Scientist: The target is a thioesterase from Alphaproteobacteria: MMGHMNIQFYGSCVSKAMKHMFSTIGFTPDFVKKVQKGFAAVDQQTKFCGELLAGDIMHMESAVIDYTSKSLTIHHRLINSATGALSYETKVTALHFDMKARKAIAFDEETLKVLQSVKIQEIAA

The starting minibinder is: MDLERILENLERLNNKNVVKFGMVELNGKVYEFGPERISDDEARRRFREEAERFFRRIAEVLAA

Predicted complex (target, then binder):
């Protein structure tokens, strides 16, 4: 086995990407701390498409591809930047979550408007 | 490393509202740039410029 990136690395990349995406829809770390409402991932559908090696330059593409009153689904694609080849893609569904009550809650109307404005069908392959 | 090809792949035309960030792992440390929501040509230009600065910095680190 070569010096390819392990499963934990891909998980850390997705974790970073999810945090970025939450911030783009208004759930910055400061906001989450203030309101005690955030997200809990409940489903993830993953495809491994090619290896990334230590030292490879890579980039993530992320978009909101679906939502309900209480959830959103984000499509992430991790790409080898030098070759353009897709290495990893995943679709993560997260529930909007009240941290104090420890239960799923509906998005407010302002957040639903943001989700409507940013949602796309799918990131093109 | 072909910087121009890397930049072309990074700014590849996508659907509106795709968010991008880039990274590299060197000697156990992750260096990253972005994120940027690519909503218009201005956002795409900002992302490319940030990527160019990032990769020049990484090249200096590798040369040291």
């Amino acid at each position: 086995m070569m010096g390819h990136m392990n499963i934990q690395f891909y998980g850390s990349c997705v974790s970073k990407a999810m945090k970025h995406m939450f911030s783009t829809i208004g759930f910055t770390p400061d906001f989450v701390k203030k309101v005690q409402k955030g997200f809990a991932a409940v489903d993830q559908q993953t495809k491994f498409c090619g290896e990334l090696l230590a030292g490879d330059i890579m980039h993530m593409e992320s978009a909101v591809i679906d939502y309900t009153s209480k959830s959103l689904t984000i499509h992430h694609r991790l790409i080898n930047s030098a070759t353009g080849a897709l290495s990893y893609e995943t679709k993560v569904t997260a529930l909007h979550f009240d941290m104090k009550a420890r239960k799923a809650i509906a998005f407010d109307e302002e957040t639903l408007k943001v989700l409507q404005s940013v949602k796309i069908q799918e990131i093109a392959a | 490393m072909d910087l121009e090809r890397i930049l072309e792949n990074l700014e590849r035309l996508n659907n509106k509202n795709v968010v991008k960030f880039g990274m590299v792992e060197l000697n156990g440390k992750v260096y990253e740039f972005g994120p940027e929501r690519i909503s218009d040509d201005e956002a795409r230009r900002r992302f490319r410029e940030e990527a160019e600065r990032f990769f020049r910095r990484i090249a200096e680190v590798l040369a040291a």

Colleague: All the structures and binding effects we discuss are computed, not measured in a laboratory.

Scientist: Do tyrosine in place of the binder's Val19 and tryptophan in place of Met23 improve recognition of the target?

Colleague: No, predicted recognition worsens greatly, so the starting design remains the parent. Both sit on the binder's first strand, which pairs with the target's sheet. Tyr19 adds the target's Thr24 to valine's contact with Met21. Trp23 keeps the target's Cys13 and Met58 and reaches Met60 and Leu78, but the binder's Glu25 loses its backbone hydrogen bond to Gly55. The extra bulk may strain the pairing.

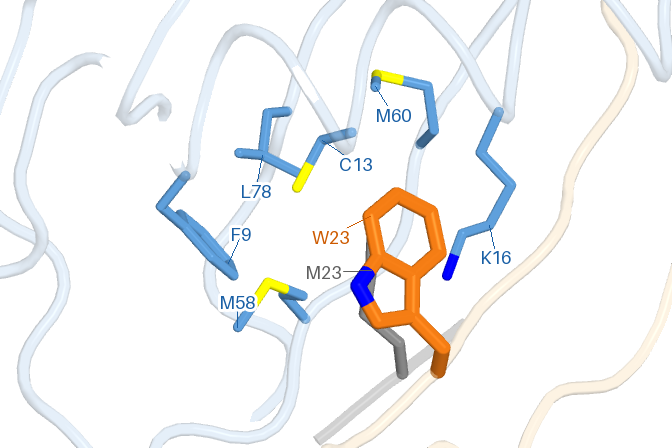
Tryptophan in place of Met23 near the target's Cys13, Met58, Met60 and Leu78, with the old side chain gray, the new one orange and target residues blue. The close-ups each come from a single predicted structure, whose polar contacts are dashed; the text goes by what most predictions agree on, which may be fewer bonds.

Scientist: How do leucine in place of Phe21 and isoleucine in place of Phe55 affect the bound state?

Colleague: Its predicted stability is essentially unaltered, and the parent stays. On the first strand, Leu21 loses the target's Met60 but still covers Lys16, Ala17 and His20. Ile55, in the second helix, meets the target's Ile57 as phenylalanine does. Neither site seems to require a ring.

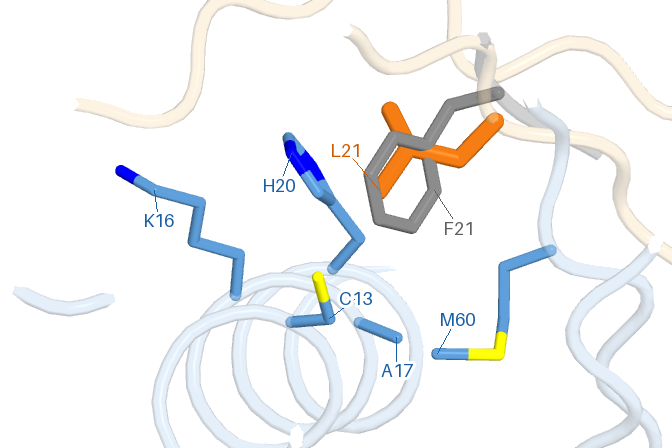
Leucine in place of Phe21, with the target's Lys16, Ala17, His20 and Met60.

Scientist: Assume alanine in place of the binder's Lys16 and arginine in place of Pro35. Is binding predicted to drop?

Colleague: Yes, steeply. Both are loop positions. Ala16 gives up only a glancing contact with the target's Ile120, and Arg35 lies against the target's His20 as proline does. Those contacts explain little, though losing proline's rigidity could matter.

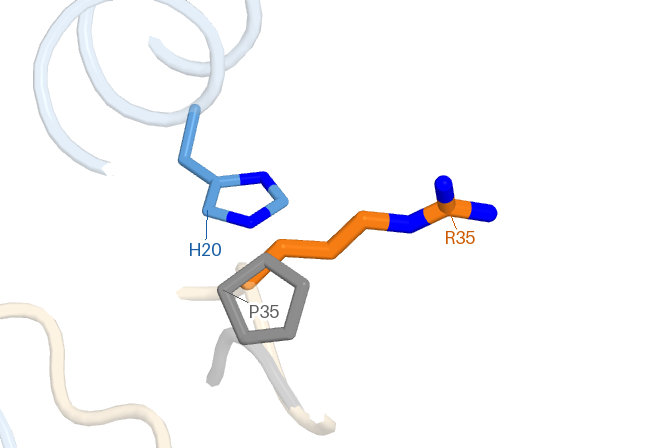
Arginine in place of Pro35, with the target's His20.

Scientist: Judge the variant with tyrosine in place of Phe21 and phenylalanine in place of Met23. Does binding drop?

Colleague: Yes, it drops sharply in the prediction. Tyr21 adds a hydrogen bond to the backbone of the target's Cys13, and Phe23 adds packing with the target's Phe9 and Leu78. These gains don't explain the loss; perhaps the enlarged side chains fit poorly together.

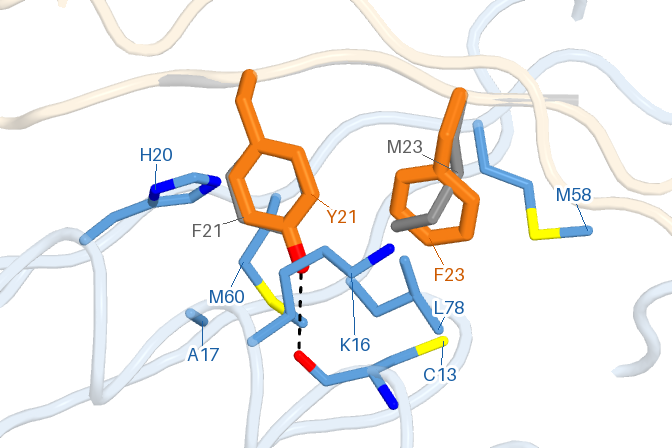
Tyrosine in place of Phe21 and phenylalanine in place of Met23, with the target's Cys13, His20, Met58 and Leu78.

Scientist: What verdict would you give methionine in place of Leu10 and leucine in place of Val19?

Colleague: Favourable; predicted binding goes up, and this becomes the parent. In the first helix, Met10 keeps the target's His59 and adds Ser81. Leu19 extends beyond the target's Met21 to His20 and Thr24. Slightly longer nonpolar side chains probably fill these sites better, though either could be responsible.

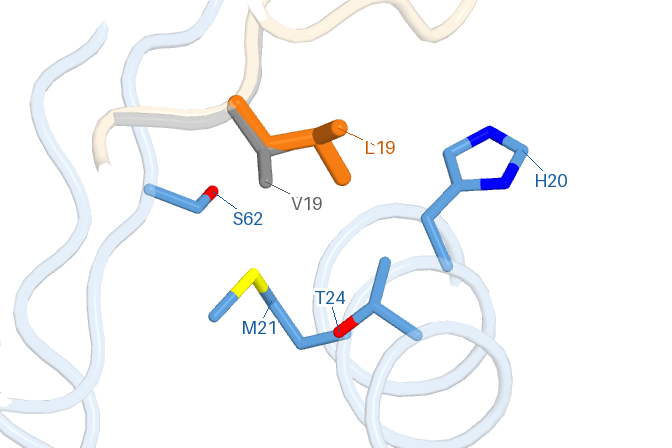
Leucine in place of Val19, with the target's His20, Met21 and Thr24.

Scientist: Do valine in place of Leu19 and glutamine in place of Val24 improve recognition?

Colleague: No, predicted recognition worsens. Val19 no longer reaches the target's His20 or Thr24. Further along the strand, Gln24 keeps the target's Ile57 and trades packing against Gly55 for a hydrogen bond to its backbone. The result is consistent with leucine helping, but glutamine may carry its own cost.

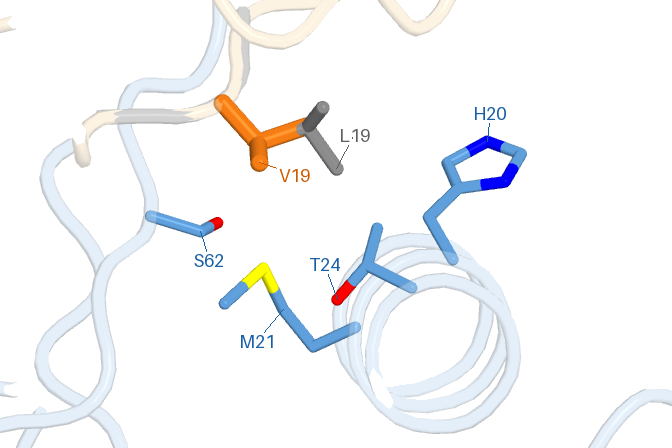
Valine in place of Leu19, with the target's His20, Met21 and Thr24.

Scientist: What do tyrosine in place of Arg5 and threonine in place of Val18 do to the bound state?

Colleague: It is predicted to be strongly destabilised. Tyr5 loses arginine's hydrogen bond to the backbone of the target's Ala82, and the more polar Thr18 keeps the target's Glu61 but loses Ile123. The binder shifts, and its Ile6 leaves the target's Ile57, Ser81 and Ala82, suggesting a loosened first helix.

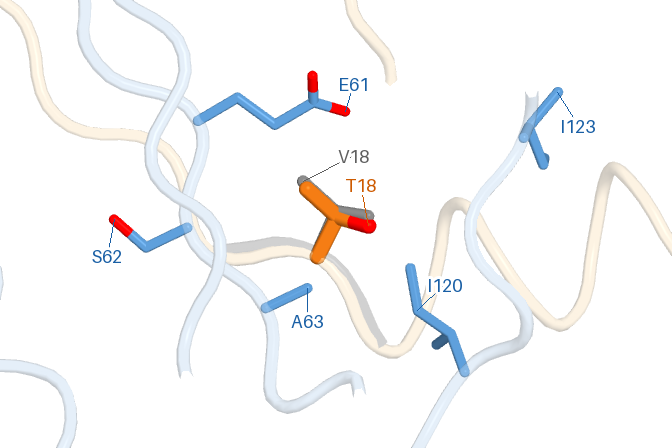
Threonine in place of Val18, with the target's Glu61 and Ile123.

Scientist: Suppose we have histidine in place of Phe21 and alanine in place of Glu32. Is binding predicted to fall?

Colleague: Yes, a long way. His21 hydrogen-bonds to the target's His20 and Ser62 but leaves Lys16. Ala32, on the second strand, cannot form glutamate's salt bridge to that same lysine. The new polar bonds may not repay the lost charge pair and nonpolar cover.

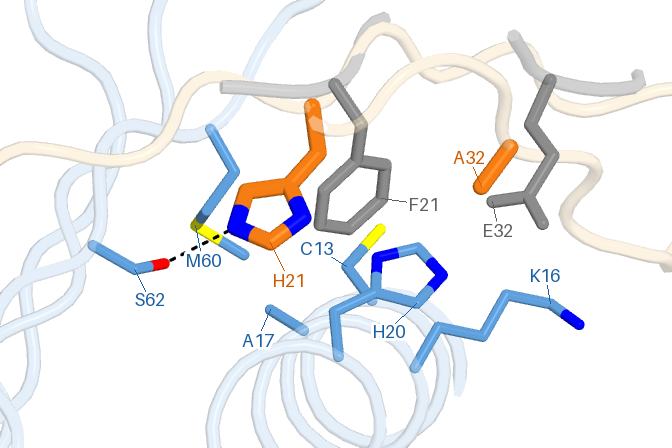
Histidine in place of Phe21 and alanine in place of Glu32, with the target's Lys16, His20 and Ser62.

Scientist: Judge alanine in place of Leu19 with leucine in place of Glu25. Does binding drop?

Colleague: Yes, the predicted drop is large. Ala19 keeps its backbone bond to the target's Ser62 but loses His20, Met21 and Thr24, probably leaving a gap. Leu25, on the same strand, exchanges the target's Met5 for Ala54.

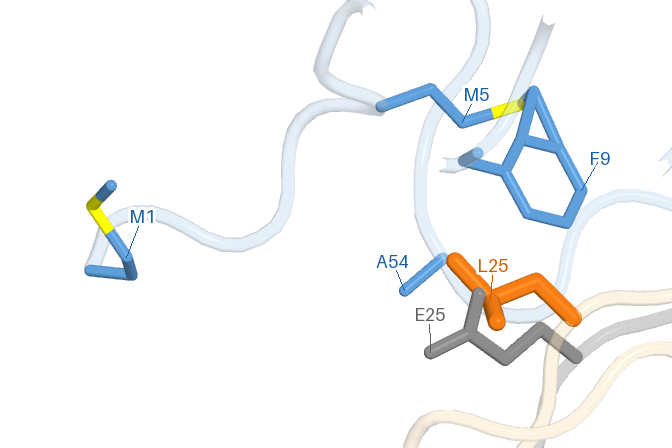
Leucine in place of Glu25, with the target's Met5, Phe9 and Ala54.

Scientist: And your verdict on leucine in place of Glu25 with glutamine in place of Pro35?

Colleague: Very unfavourable; predicted binding goes down. Here Leu25 retains the target's Met5 and Phe9 and adds Ala54, while Gln35 gains a hydrogen bond to the target's His20. Nearby packing loosens, with the binder's Phe21 leaving the target's Lys16. Each change echoes an earlier loss, so neither can be singled out.

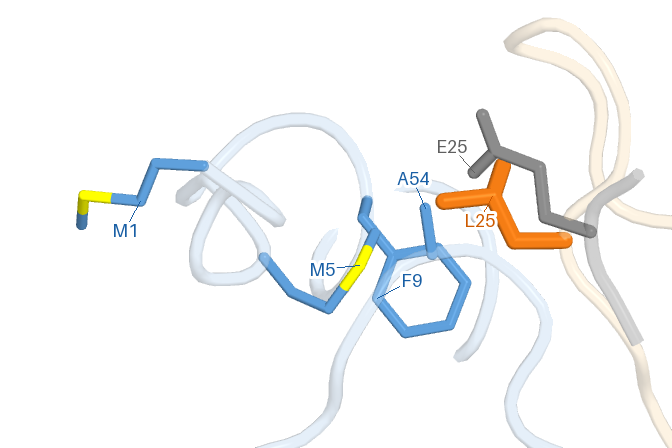
Leucine in place of Glu25, beside the target's Met5, Phe9 and Ala54.

Scientist: Do glycine in place of Asn15 and leucine in place of Phe55 improve recognition?

Colleague: Yes, predicted recognition improves, and both pass into the new parent. Leu55 sits against the target's Ile57, which phenylalanine only grazes in the previous parent. Gly15 gives up the target's Ile120, but the binder's neighbouring Asn14 gains hydrogen bonds to Glu61 and the backbone of Ala124. Glycine's flexibility may let this loop settle, though the changes aren't separated.

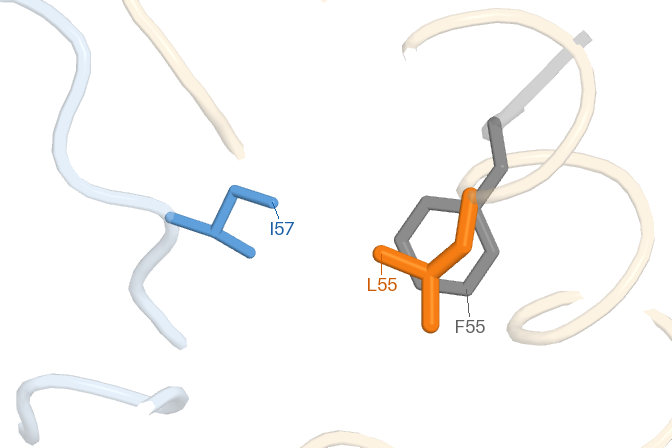
Leucine in place of Phe55, with the target's Ile57.

Scientist: How would you characterise the bound state with leucine in place of Val18 and lysine in place of Glu32?

Colleague: Greatly destabilised, by prediction. Leu18 meets the target's Glu61 and Ile123 just as valine does, although the binder's Asn14 loses some of its hold on Ala124. Lys32 replaces the salt bridge with a positive charge beside the target's Lys16, a plausible source of repulsion.

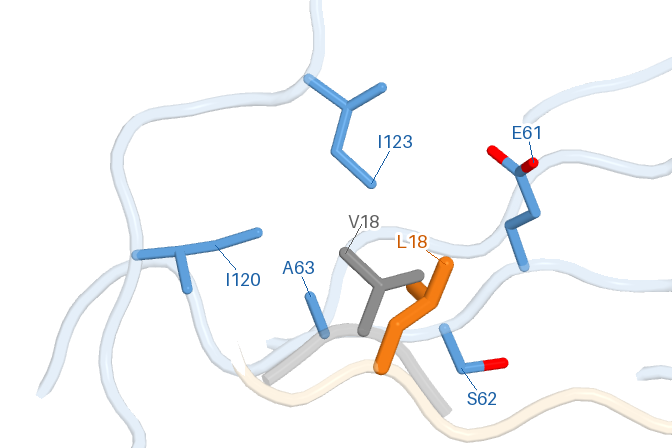
Leucine in place of Val18, with the target's Glu61 and Ile123.

Scientist: Assume leucine in place of Met10 and tyrosine in place of Met23. Is binding expected to drop?

Colleague: Yes, substantially. Leu10 preserves the contacts with the target's His59 and Ser81. Tyr23 adds the target's Phe9, while the binder's Glu25 loses the target's Met5. Every aromatic at position 23 accompanies a large loss, so a rigid ring probably fits badly, although it never comes alone.

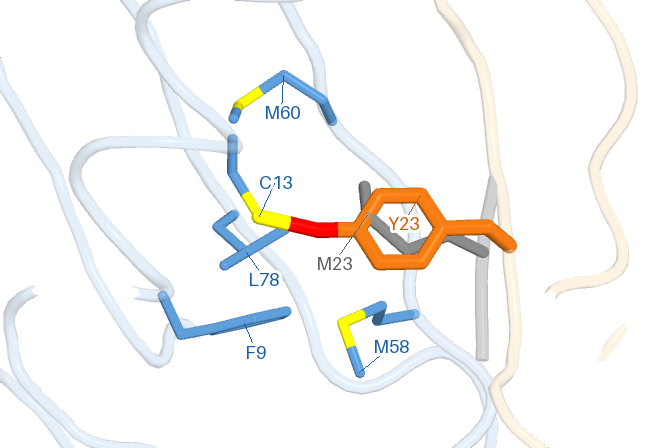
Tyrosine in place of Met23, with the target's Phe9, Cys13 and Met58.

Scientist: Judge valine in place of Ile6 with phenylalanine in place of Leu55. Does binding drop?

Colleague: Yes, it is predicted to drop. The shorter Val6 keeps the target's Ser81 and Ala82 but loses Ile57, which position 55 touches with either side chain. Thinner packing around Ile57 is a plausible cause.

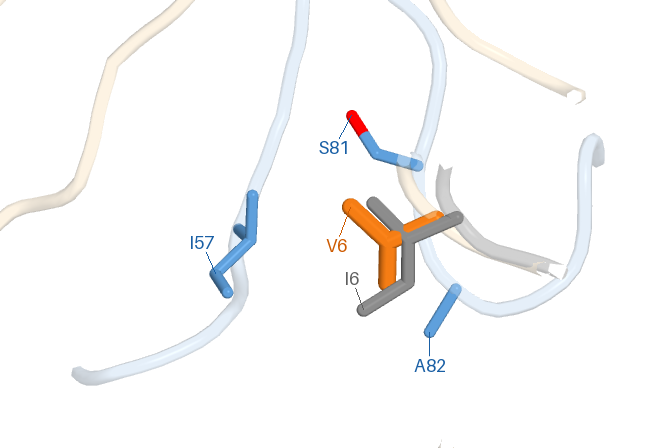
Valine in place of Ile6, with the target's Ile57, Ser81 and Ala82.

Scientist: What is the verdict on glutamine in place of Met23 and threonine in place of Arg37?

Colleague: Neutral; predicted binding is about flat, and the parent stays. Gln23 loses the target's Cys13, keeps Met58 and gains a hydrogen bond to Lys16. Position 37, on the third strand, hardly reaches the target either way. Glutamine is slim and flexible like methionine, so shape may matter more than polarity at position 23.

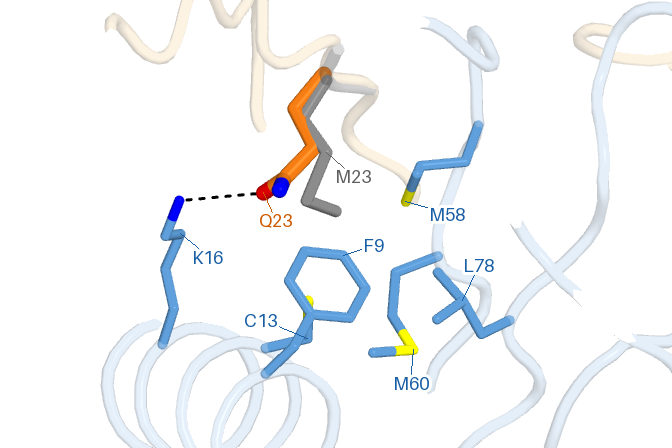
Glutamine in place of Met23, with the target's Cys13, Lys16 and Met58.

Scientist: Do isoleucine in place of Glu25 and lysine in place of Arg37 improve recognition?

Colleague: No, predicted recognition is about the same, and neither is kept. Ile25 exchanges the target's Met5 for Phe9 and retains the backbone bond to Gly55. Lys37 stays peripheral. Position 25 apparently needs no charge, so lost charge alone is unlikely to explain the leucine variants.

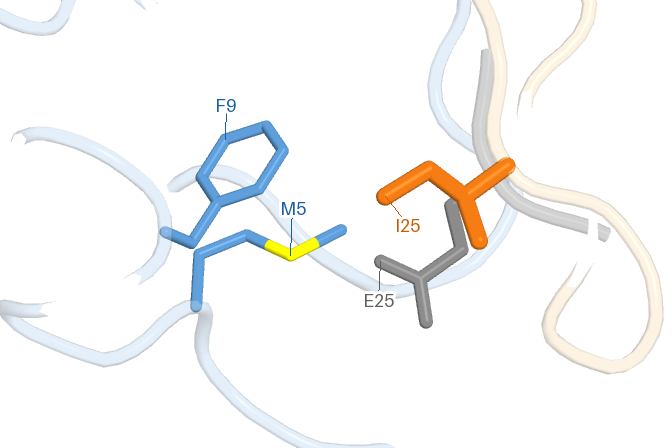
Isoleucine in place of Glu25, with the target's Met5 and Phe9.

Scientist: How do tryptophan in place of Asn14 and histidine in place of Gly22 affect the bound state?

Colleague: It is markedly destabilised in the prediction. Trp14 spreads over target residues including Arg77, Ile120 and Ile123, but forfeits asparagine's hydrogen bonds to Glu61 and Ala124. On the first strand, His22 presses against the target's His59, while the binder's Asn9 and Met10 lose contact with it. Lost polar anchoring and crowding could both contribute.

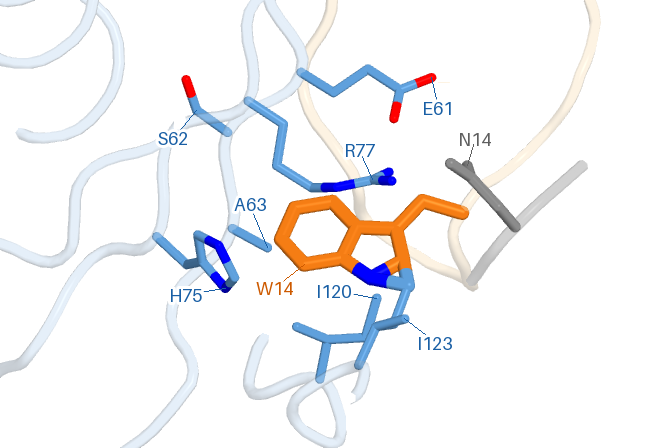
Tryptophan in place of Asn14, with the target's Glu61, Arg77, Ile120 and Ile123.

Scientist: Assume proline in place of Leu26 and lysine in place of Arg37. Is binding predicted to drop?

Colleague: Yes, heavily. Leu26 only brushes the target's Gly55. Pro26 makes a backbone bond with the target's Met2, but the binder shifts and its Asn9 loses the target's His59 and Gly84. Lys37 makes no lasting contact and also appears in a neutral variant, so I suspect proline distorts the first strand.

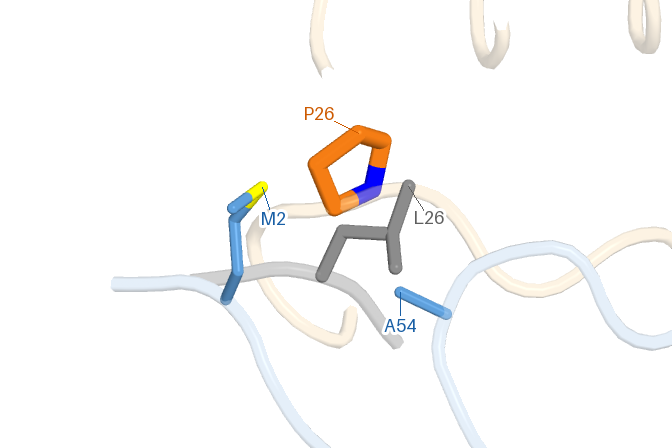
Proline in place of Leu26, with the old binder laid onto the new pose and the target's Met2 and Ala54 drawn.

Scientist: Which design comes out best?

Colleague: The one carrying Met10, Gly15, Leu19 and Leu55, predicted to bind far better than the start: MDLERILENMERLNGKNVLKFGMVELNGKVYEFGPERISDDEARRRFREEAERFLRRIAEVLAA

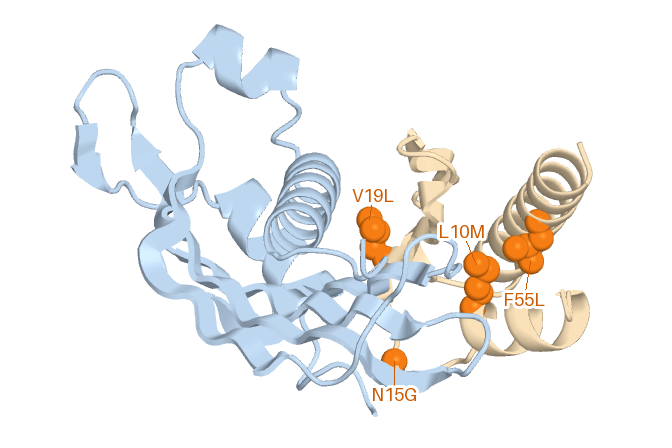
The final complex, with the target pale blue, the binder pale orange and side chains that differ from the start as orange spheres.

Scientist: So what does this target want from a binder?

Colleague: The predictions favour a strand whose backbone at positions 19, 21, 23 and 25 pairs with the target's Ser62, Met60, Met58 and Gly55. Along it, they favour leucine at 19, nonpolar phenylalanine or leucine at 21, and slim methionine or glutamine at 23. Around the target's Ile57 they favour the binder's Ile6 and Leu55, with Met10 against the target's His59 and Ser81.

The favoured polar anchors are the binder's Arg5 and Asn9 on the target's loop around Ala82, Asn14 on Glu61 and Ala124 with glycine following it, and Glu32 opposite the target's Lys16.

With the caution that every change comes paired, the predictions disfavour rings at 23, a shortened side chain at 19, positive charge at 32, bulk at 14 or 22, proline at 26 and replacing Pro35. Extra contacts often accompany weaker predicted binding, so a close fit that preserves these anchors seems to count for more than size.